# Shaping a nanobody against an EVE domain-containing protein

A tryptophan set in a helix was the most distinctive residue of the site studied on an EVE domain-containing protein from *Alkalicoccus*. The site also included a polar stretch bearing asparagines and a lysine, a loop presenting methionine and phenylalanine, and a helical arginine.

Target sequence: MAQQSSSYLLNTNFKYNPEAHEAMLREGKAAAFYSPWKEKIERIQEGDRVFLYQSGTGIVAVGIGSGILDTQEYRGDPEEEYFTPLDQFHILKTPLSAPEMRQAAQSQFMFAQTMIALKQAQSDRLWNYIQENRL

Starting nanobody: EVQLQESGGGLVQAGGSLRLSCAASGRTSDIVQVGWFRQAPGKEREFVAEIYWDSGSTYYADSVKGRFTISRDNAKNTVYLQMNSLKPEDTAVYYCAALAETPYSEVYWGQGTQVTVSS

Modelled complex:
Amino acid sequence: MAQQSSSYLLNTNFKYNPEAHEAMLREGKAAAFYSPWKEKIERIQEGDRVFLYQSGTGIVAVGIGSGILDTQEYRGDPEEEYFTPLDQFHILKTPLSAPEMRQAAQSQFMFAQTMIALKQAQSDRLWNYIQENRL
Amino acid sequence: EVQLQESGGGLVQAGGSLRLSCAASGRTSDIVQVGWFRQAPGKEREFVAEIYWDSGSTYYADSVKGRFTISRDNAKNTVYLQMNSLKPEDTAVYYCAALAETPYSEVYWGQGTQVTVSS
Repeated sequence: MAQQSSSYLLNTNFKYNPEAHEAMLREGKAAAFYSPWKEKIERIQEGDRVFLYQSGTGIVAVGIGSGILDTQEYRGDPEEEYFTPLDQFHILKTPLSAPEMRQAAQSQFMFAQTMIALKQAQSDRLWNYIQENRL
Repeated sequence: EVQLQESGGGLVQAGGSLRLSCAASGRTSDIVQVGWFRQAPGKEREFVAEIYWDSGSTYYADSVKGRFTISRDNAKNTVYLQMNSLKPEDTAVYYCAALAETPYSEVYWGQGTQVTVSS
């Protein structure tokens, strides 16, 4: 069967957990914590696009799923962080705000619970705009 | 953890006005933004307006700019959508939604309120 790449918008949860947000950016990874949210990281496959979103700011980084899933201790609780390293990781020179995301994607998509899947057309427009204008 | 209840919908003639309310309860201190969305029969839910909790900045869909105003009453944890110059095309179920950042980022939705604009 033909393999389809997926695309995800992942909220870094900056207001509540700025330390985790900073680690995702520093290490170039997509991460989530505690059930049922951490298991969402399992959905990210090799080649998938990942857009890291900071509430109130917009998309701050992009990358490509490595296909590697790993876990680690979080705040003393074993295996409560799931993460996947992101290949081709880039922090945007200028974050892409929510209104700019809607305009670039030509889409009314919602902002993001922990992780949401993007439609292919949304992802292509958003990715191409970011590559051309914000890296 | 965050509960949202919309009110203020109803039947109105074209050119009329309505004010929708979205009352938030529960862990409201975690809210980072609130938005209004609408869904007409057979269509996907669409963005109408949003307000950012900390900055108070507002943004609108092009179709409602100049006619709708989103605002917030800080003391009541309530967000309003003032809808003026209503058109039949504004007929929809209107939902409020809140993005909250708790240990996990979550979007909470109200149950919706019907707005019907007759010609």

All structures and binding effects described here were predicted computationally, and none was measured. Residues are numbered sequentially along each chain, without an antibody numbering scheme.

In the starting model, the binder's third complementarity-determining region (CDR3) lay against target N11 to Y16, W37 and F111 to T114. CDR1 met target K15, CDR2 reached target P99 and R102, and the framework covered target M110. Each round changed the binder in the best design so far, called the template.

## Round 1: P103→H and S105→P

In CDR3, P103 rested on target Y16 and hydrogen-bonded through its backbone to target N13, while S105 hydrogen-bonded to target N11, N13 and T114. With histidine and proline in their places, the modelled interface improved, and the variant became the template.

H103 added a hydrogen bond to target Y16. P105 traded the serine's bonds to the asparagines for packing and kept the backbone bonds to target T114, while binder E101 gained a bond to target N11. Either the added polar contacts or a stiffer loop could have helped.

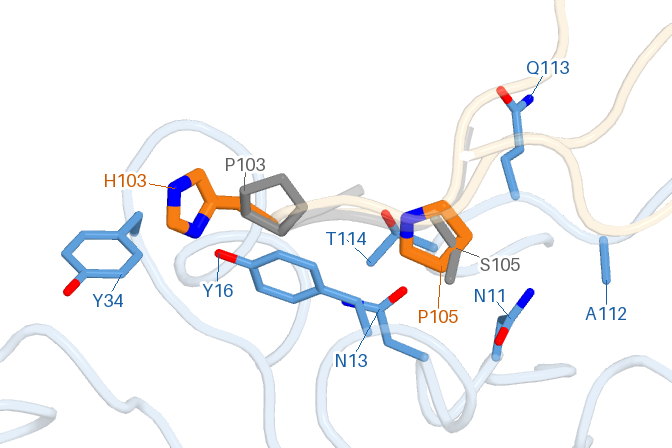
P103→H and S105→P near target N11, N13, Y16 and T114, with old side chains in gray, new ones in orange and target residues in blue. Throughout, dashed lines are the polar contacts of just the one model drawn; only those that persist from model to model count as bonds in the text.

## Round 2: V32→N

V32 in CDR1, which leaned on target K15, became asparagine. The predicted loss was large, and the binder could no longer be placed reliably. A polar amide probably made a poor partner for the hydrocarbon stem of the lysine.

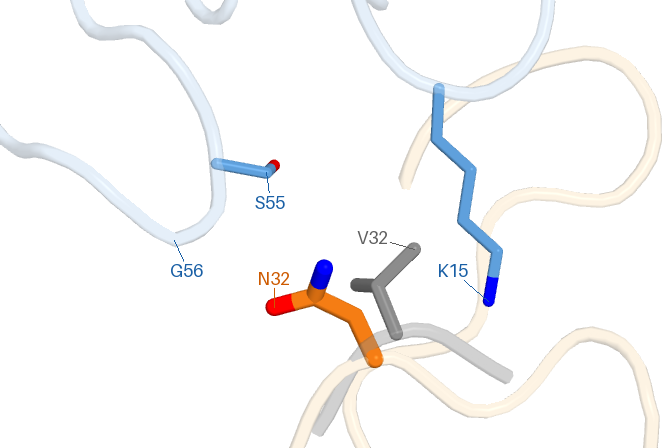
V32→N beside target K15, S55 and G56.

## Round 3: A97→Y and E106→D

Within CDR3, A97 sat against target F111, and E106 grazed target W37 and Q113. Replacing them with tyrosine and aspartate was predicted to impair binding.

Y97 found no lasting contact, and D106 only brushed target Q113. Binder Q33, F37 and L99 all lost their packing with target F111, suggesting that the bulky tyrosine disturbed the fit around that ring.

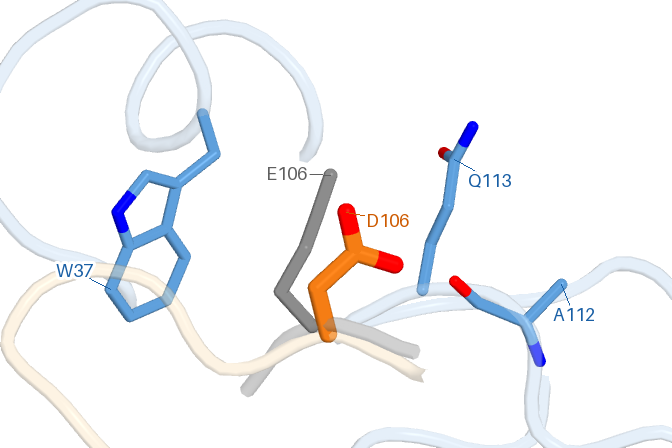
E106→D with target W37, A112 and Q113.

## Round 4: L99→S and Y104→D

Small polar residues replaced CDR3's L99, which contacted target F111, and Y104, which lay on target W37. The modelled interface deteriorated.

Both new residues kept those partners, and D104 added a hydrogen bond to target T114. However, binder E101, H103 and P105 lost bonds to target N11, Y16 and T114, respectively, so the loop may have settled less favorably as a whole.

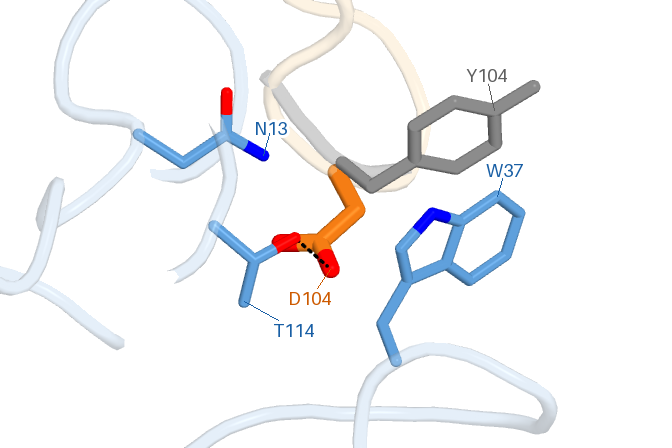
Y104→D among target N13, W37 and T114.

## Round 5: G35→M and A98→M

G35 in CDR1 and A98 in CDR3, both at the fringe of target F111, became methionines. The pair was predicted to destabilize the complex.

Neither methionine engaged the target consistently, and binder Q33, F37 and A97 lost contact with target F111. The added bulk probably disrupted existing packing without supplying any of its own.

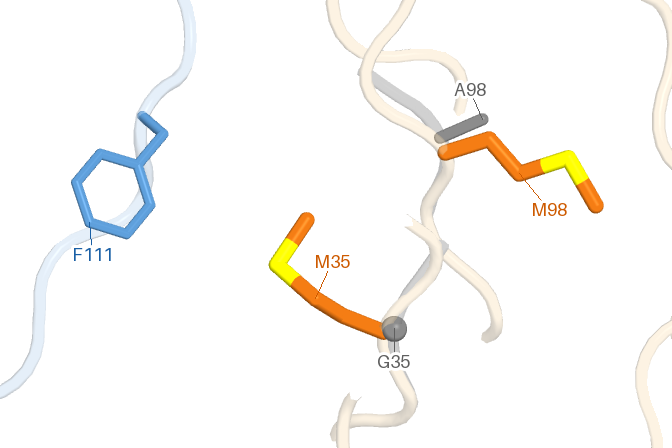
G35→M and A98→M next to target F111.

## Round 6: E50→R

E50 in CDR2 formed a salt bridge with target R102. Changing it to arginine brought a large predicted loss and left no dependable binding geometry. The likely cause was electrostatic, since an attractive pair had been replaced by facing positive charges.

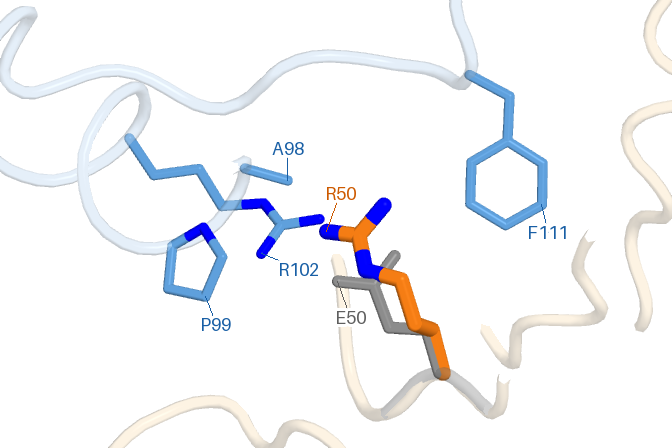
E50→R overlaid on the template's pose, with target A98, P99, R102 and F111.

## Round 7: Y59→M and E101→H

Y59 in CDR2 rested on target P99, while E101 in CDR3 hydrogen-bonded to target N11 and S55 and to the backbone of target F14 and K15. Methionine and histidine at these positions were predicted to impair binding severely.

The binder's placement became uncertain. A carboxylate is well suited to accepting bonds from backbone amides, and histidine may have failed in that role, although its effect could not be separated from the methionine's.

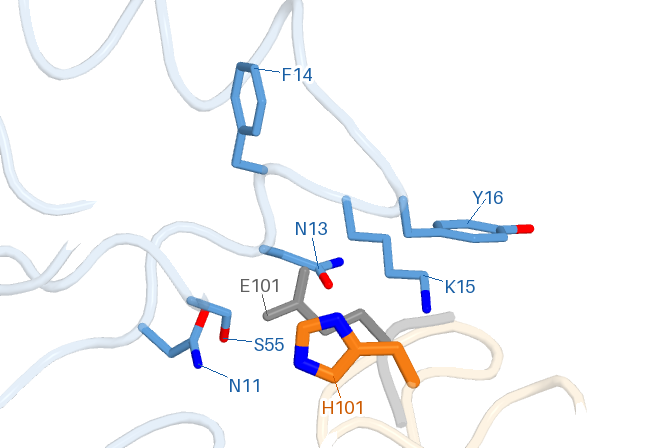
E101→H with target N11, F14, K15 and S55.

## Round 8: Y59→M and Y104→W

Y59, on target P99, again became methionine, this time as Y104, on target W37, became tryptophan. The modelled interface deteriorated sharply, and no clear arrangement of the chains emerged.

The larger ring may have crowded CDR3. Because this round and the previous one shared Y59→M, that change could also have contributed to both losses.

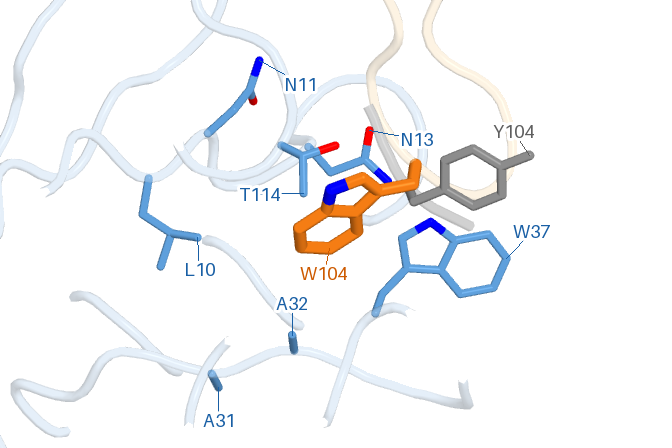
Y104→W near target N11, N13, W37 and T114.

## Round 9: Y104→F and P105→A

Y104, against target W37, lost its hydroxyl, and P105, nestled among target N11, N13, Q113 and T114, became alanine. The result was a predicted loss.

F104 still met the tryptophan. A105 retained the backbone bonds to target T114 but no longer packed against it or target N13, and binder E101 lost its bond to target N11. Removal of the proline ring was a plausible cause, though it was not tested alone.

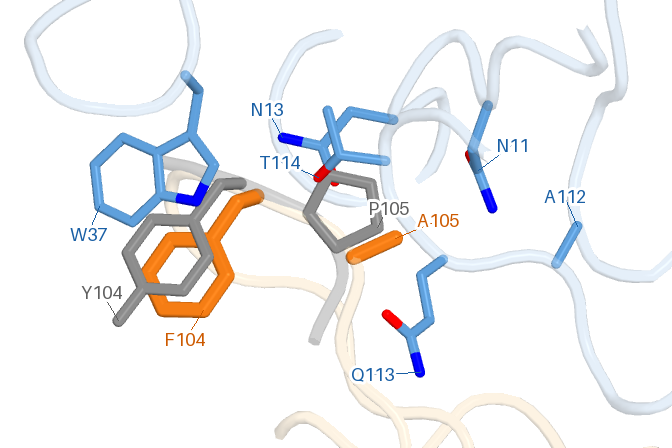
Y104→F and P105→A with target N11, N13, W37, Q113 and T114.

## Round 10: E50→F and Y104→E

Phenylalanine replaced E50, the salt-bridge partner of target R102, and glutamate replaced Y104 beside target W37. Together they were predicted to destabilize the complex greatly.

No trustworthy pose remained from which to read contacts. Losing the salt bridge may have been enough, consistent with round 6, but a charge beside the tryptophan could have added to the cost.

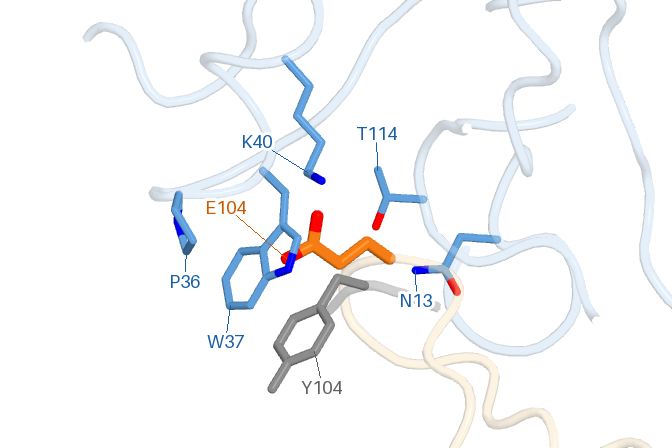
Y104→E superimposed on the template's pose, with target P36, W37, K40 and T114.

## Round 11: Y59→N and L99→E

Binder Y59, touching target P99, became asparagine, and binder L99, touching target F111, became glutamate. This combination was predicted to improve binding, and both changes entered the template.

Each new residue preserved the old packing, and E99 also hydrogen-bonded to target N11 and S55, taking over these partners from binder E101. Binder Q33 gained a bond to target S55 as well. Glutamate may have suited this position because its stem could lie along the ring while its tip reached polar groups, which the short serine of round 4 had not done.

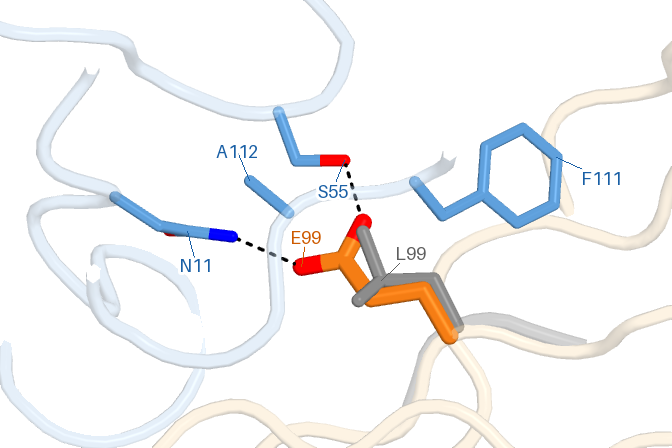
L99→E amid target N11, S55, F111 and A112.

## Round 12: N59→Y and E101→D

N59, on target P99, reverted to tyrosine, while E101, which touched target N13 and bonded to the backbone of target F14 and K15, was shortened to aspartate. A large predicted loss followed.

Y59 and D101 retained those contacts. Binder Q33 and E99 gained bonds to target Y53, and Q33 lost its bond to target S55. These modest shifts did not explain so large an effect, though a shorter acid might have strained the loop to reach the same partners.

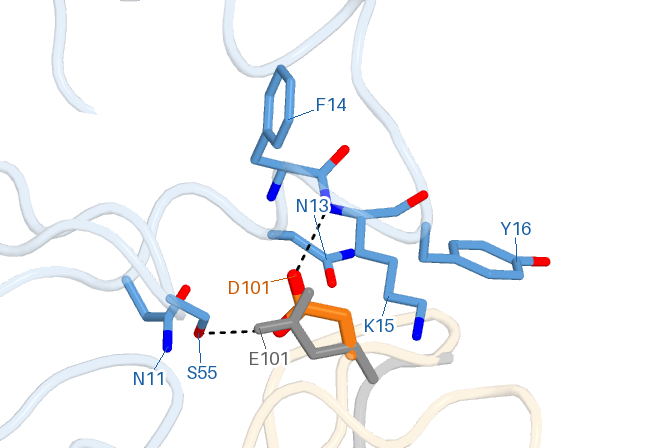
E101→D alongside target N13, F14, K15 and S55.

## Round 13: G35→D

G35 in CDR1, only marginally in contact with target F111, became aspartate. The change was predicted to stabilize the complex and was carried forward.

D35 itself merely skimmed target M110. Binder E99, however, gained packing with that methionine and hydrogen bonds to the backbone of target F111 and A112. Binder Q33 and F37 left target F111, and Q33 lost its bond to target S55. The benefit therefore seemed indirect, perhaps arising as the new charge steered E99 toward the target backbone.

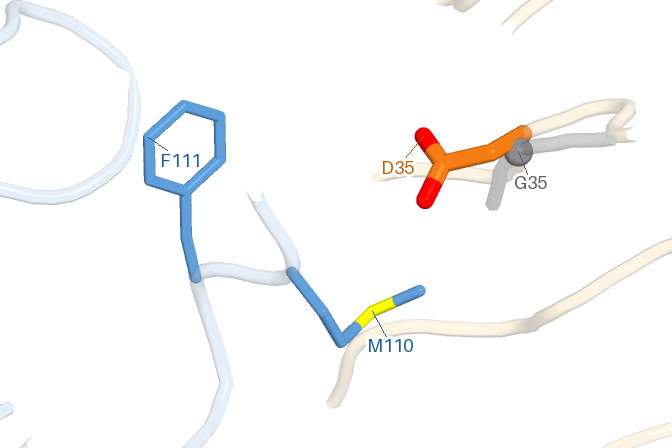
G35→D by target M110 and F111.

## Round 14: H103→P and E106→Q

H103 by now lay against target W37, with its backbone bonded to target N13, and E106 lightly touched target A112. When they became proline and glutamine, the modelled interface deteriorated markedly.

P103 kept the backbone bond and contacted target Y16 and W37, while Q106 remained peripheral. Neighboring binder T102 lost its backbone bond to target N13, so proline may have constrained the loop unfavorably. A cost from removing the charge of E106 could not be excluded.

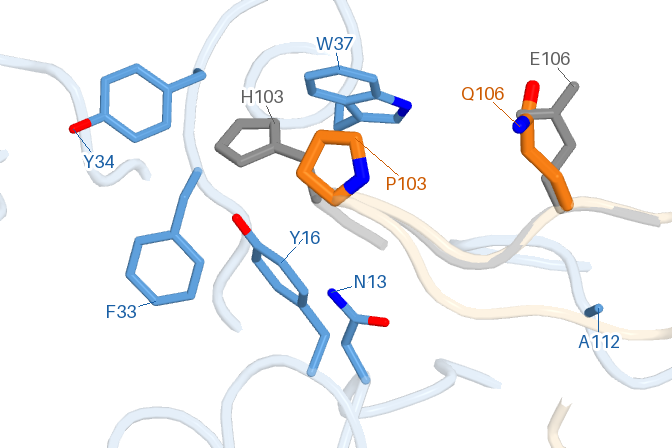
H103→P and E106→Q with target N13, Y16, W37 and A112.

## Round 15: Y104→I

Y104, the CDR3 residue lying on target W37, was changed on its own to isoleucine. This gave a predicted gain and a new template.

I104 packed against the same tryptophan and no other contact changed, leaving the gain without an evident structural cause. A compact, branched hydrocarbon may simply have fitted there more comfortably than an aromatic ring.

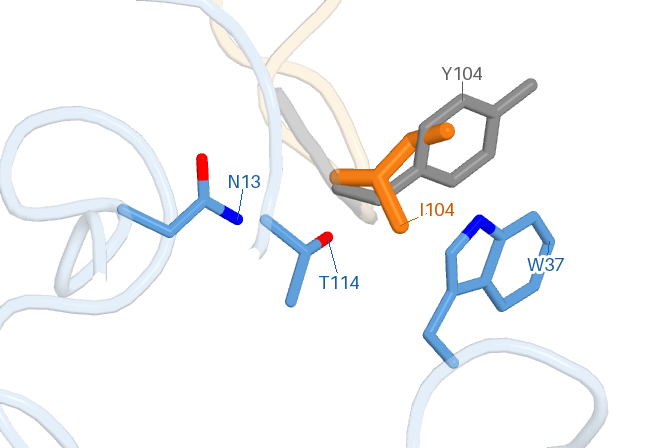
Y104→I beside target N13, W37 and T114.

## Round 16: N59→G and I104→F

Glycine replaced N59, which contacted target P99, and phenylalanine replaced I104 at target W37. The changes were predicted to impair binding substantially.

G59 scarcely reached the proline, whereas F104 stayed on the tryptophan and binder V107 gained contact with target A112. Thinner packing in CDR2, the return of a ring to CDR3, or both could have been responsible.

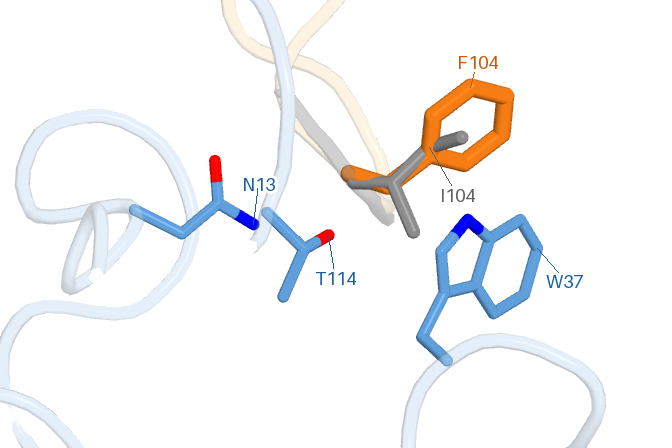
I104→F with target N13, W37 and T114.

## Round 17: P105→A and V107→I

In CDR3, P105 was surrounded by target N11, N13 and A112 to T114, and V107 touched target M110. With alanine and isoleucine substituted, the predicted loss was large.

A105 lost packing with target N13 and T114, as in round 9. Binder I107 and E106 formed backbone bonds with target A112, but neither I107 nor binder E99 packed against target M110. The new bonds apparently did not compensate for the lost packing.

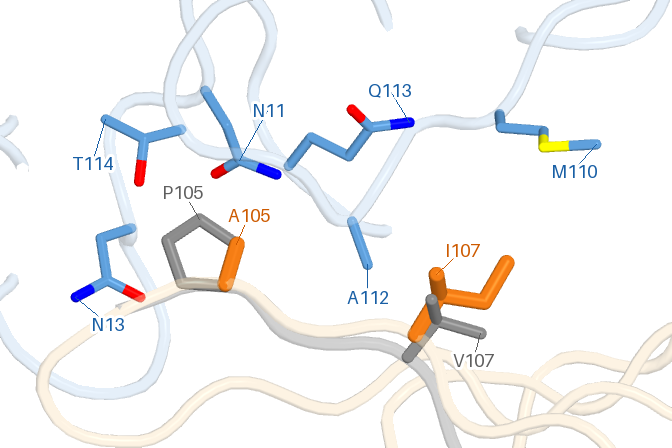
P105→A and V107→I among target N11, N13, M110, A112 and T114.

## Round 18: S29→Y

S29 in CDR1, whose backbone hydrogen-bonded to target K15, became tyrosine. Predicted binding was essentially unchanged, and the template kept its serine. Y29 made the same bond, probably because that backbone interaction depended little on the side chain.

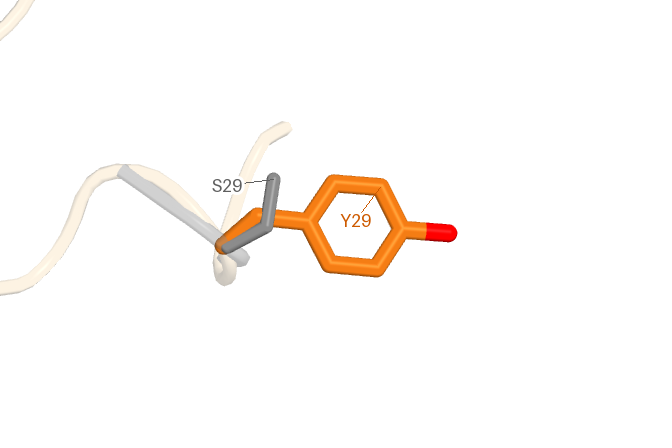
S29→Y, with no target residue near enough to be drawn.

## The resulting design

The best design was the template from round 15, carrying G35→D, Y59→N, L99→E, P103→H, Y104→I and S105→P. It represented a large predicted gain over the starting nanobody, and its interface was modelled with confidence.

Final sequence: EVQLQESGGGLVQAGGSLRLSCAASGRTSDIVQVDWFRQAPGKEREFVAEIYWDSGSTNYADSVKGRFTISRDNAKNTVYLQMNSLKPEDTAVYYCAAEAETHIPEVYWGQGTQVTVSS

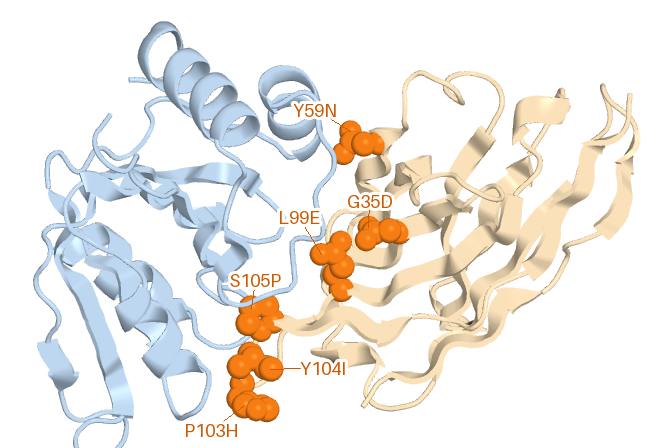
The whole final complex, with the target in pale blue, the binder in pale orange and side chains that differ from the start as orange spheres.

## What the predictions favored

The predictions favored acidic binder residues with enough reach: E50 opposite target R102, E101 against the backbone of target F14 and K15, and E99 against the backbone of target F111 and A112. Binder D35 appeared to help indirectly, and binder D54 formed a salt bridge with target K15.

Compact nonpolar side chains were favored for close packing, with binder V32 on target K15, I104 on target W37, and P105 between target N13 and T114. Binder H103 lay against target Y16 and W37, N59 maintained contact with target P99, and F37, V107 and W109 covered target M110. The preferences at binder positions 32, 35, 50 and 104 had support from single changes, whereas those at 59, 99, 101, 103 and 105 were inferred from pairs.

The predictions argued against reversing the charge at binder position 50 or placing a polar amide at 32. Less certainly, they disfavored replacing or shortening binder E101, restoring proline at 103, removing it from 105, putting an acid or a large ring at 104, and crowding target F111 with bulky residues at binder positions 35, 97 or 98.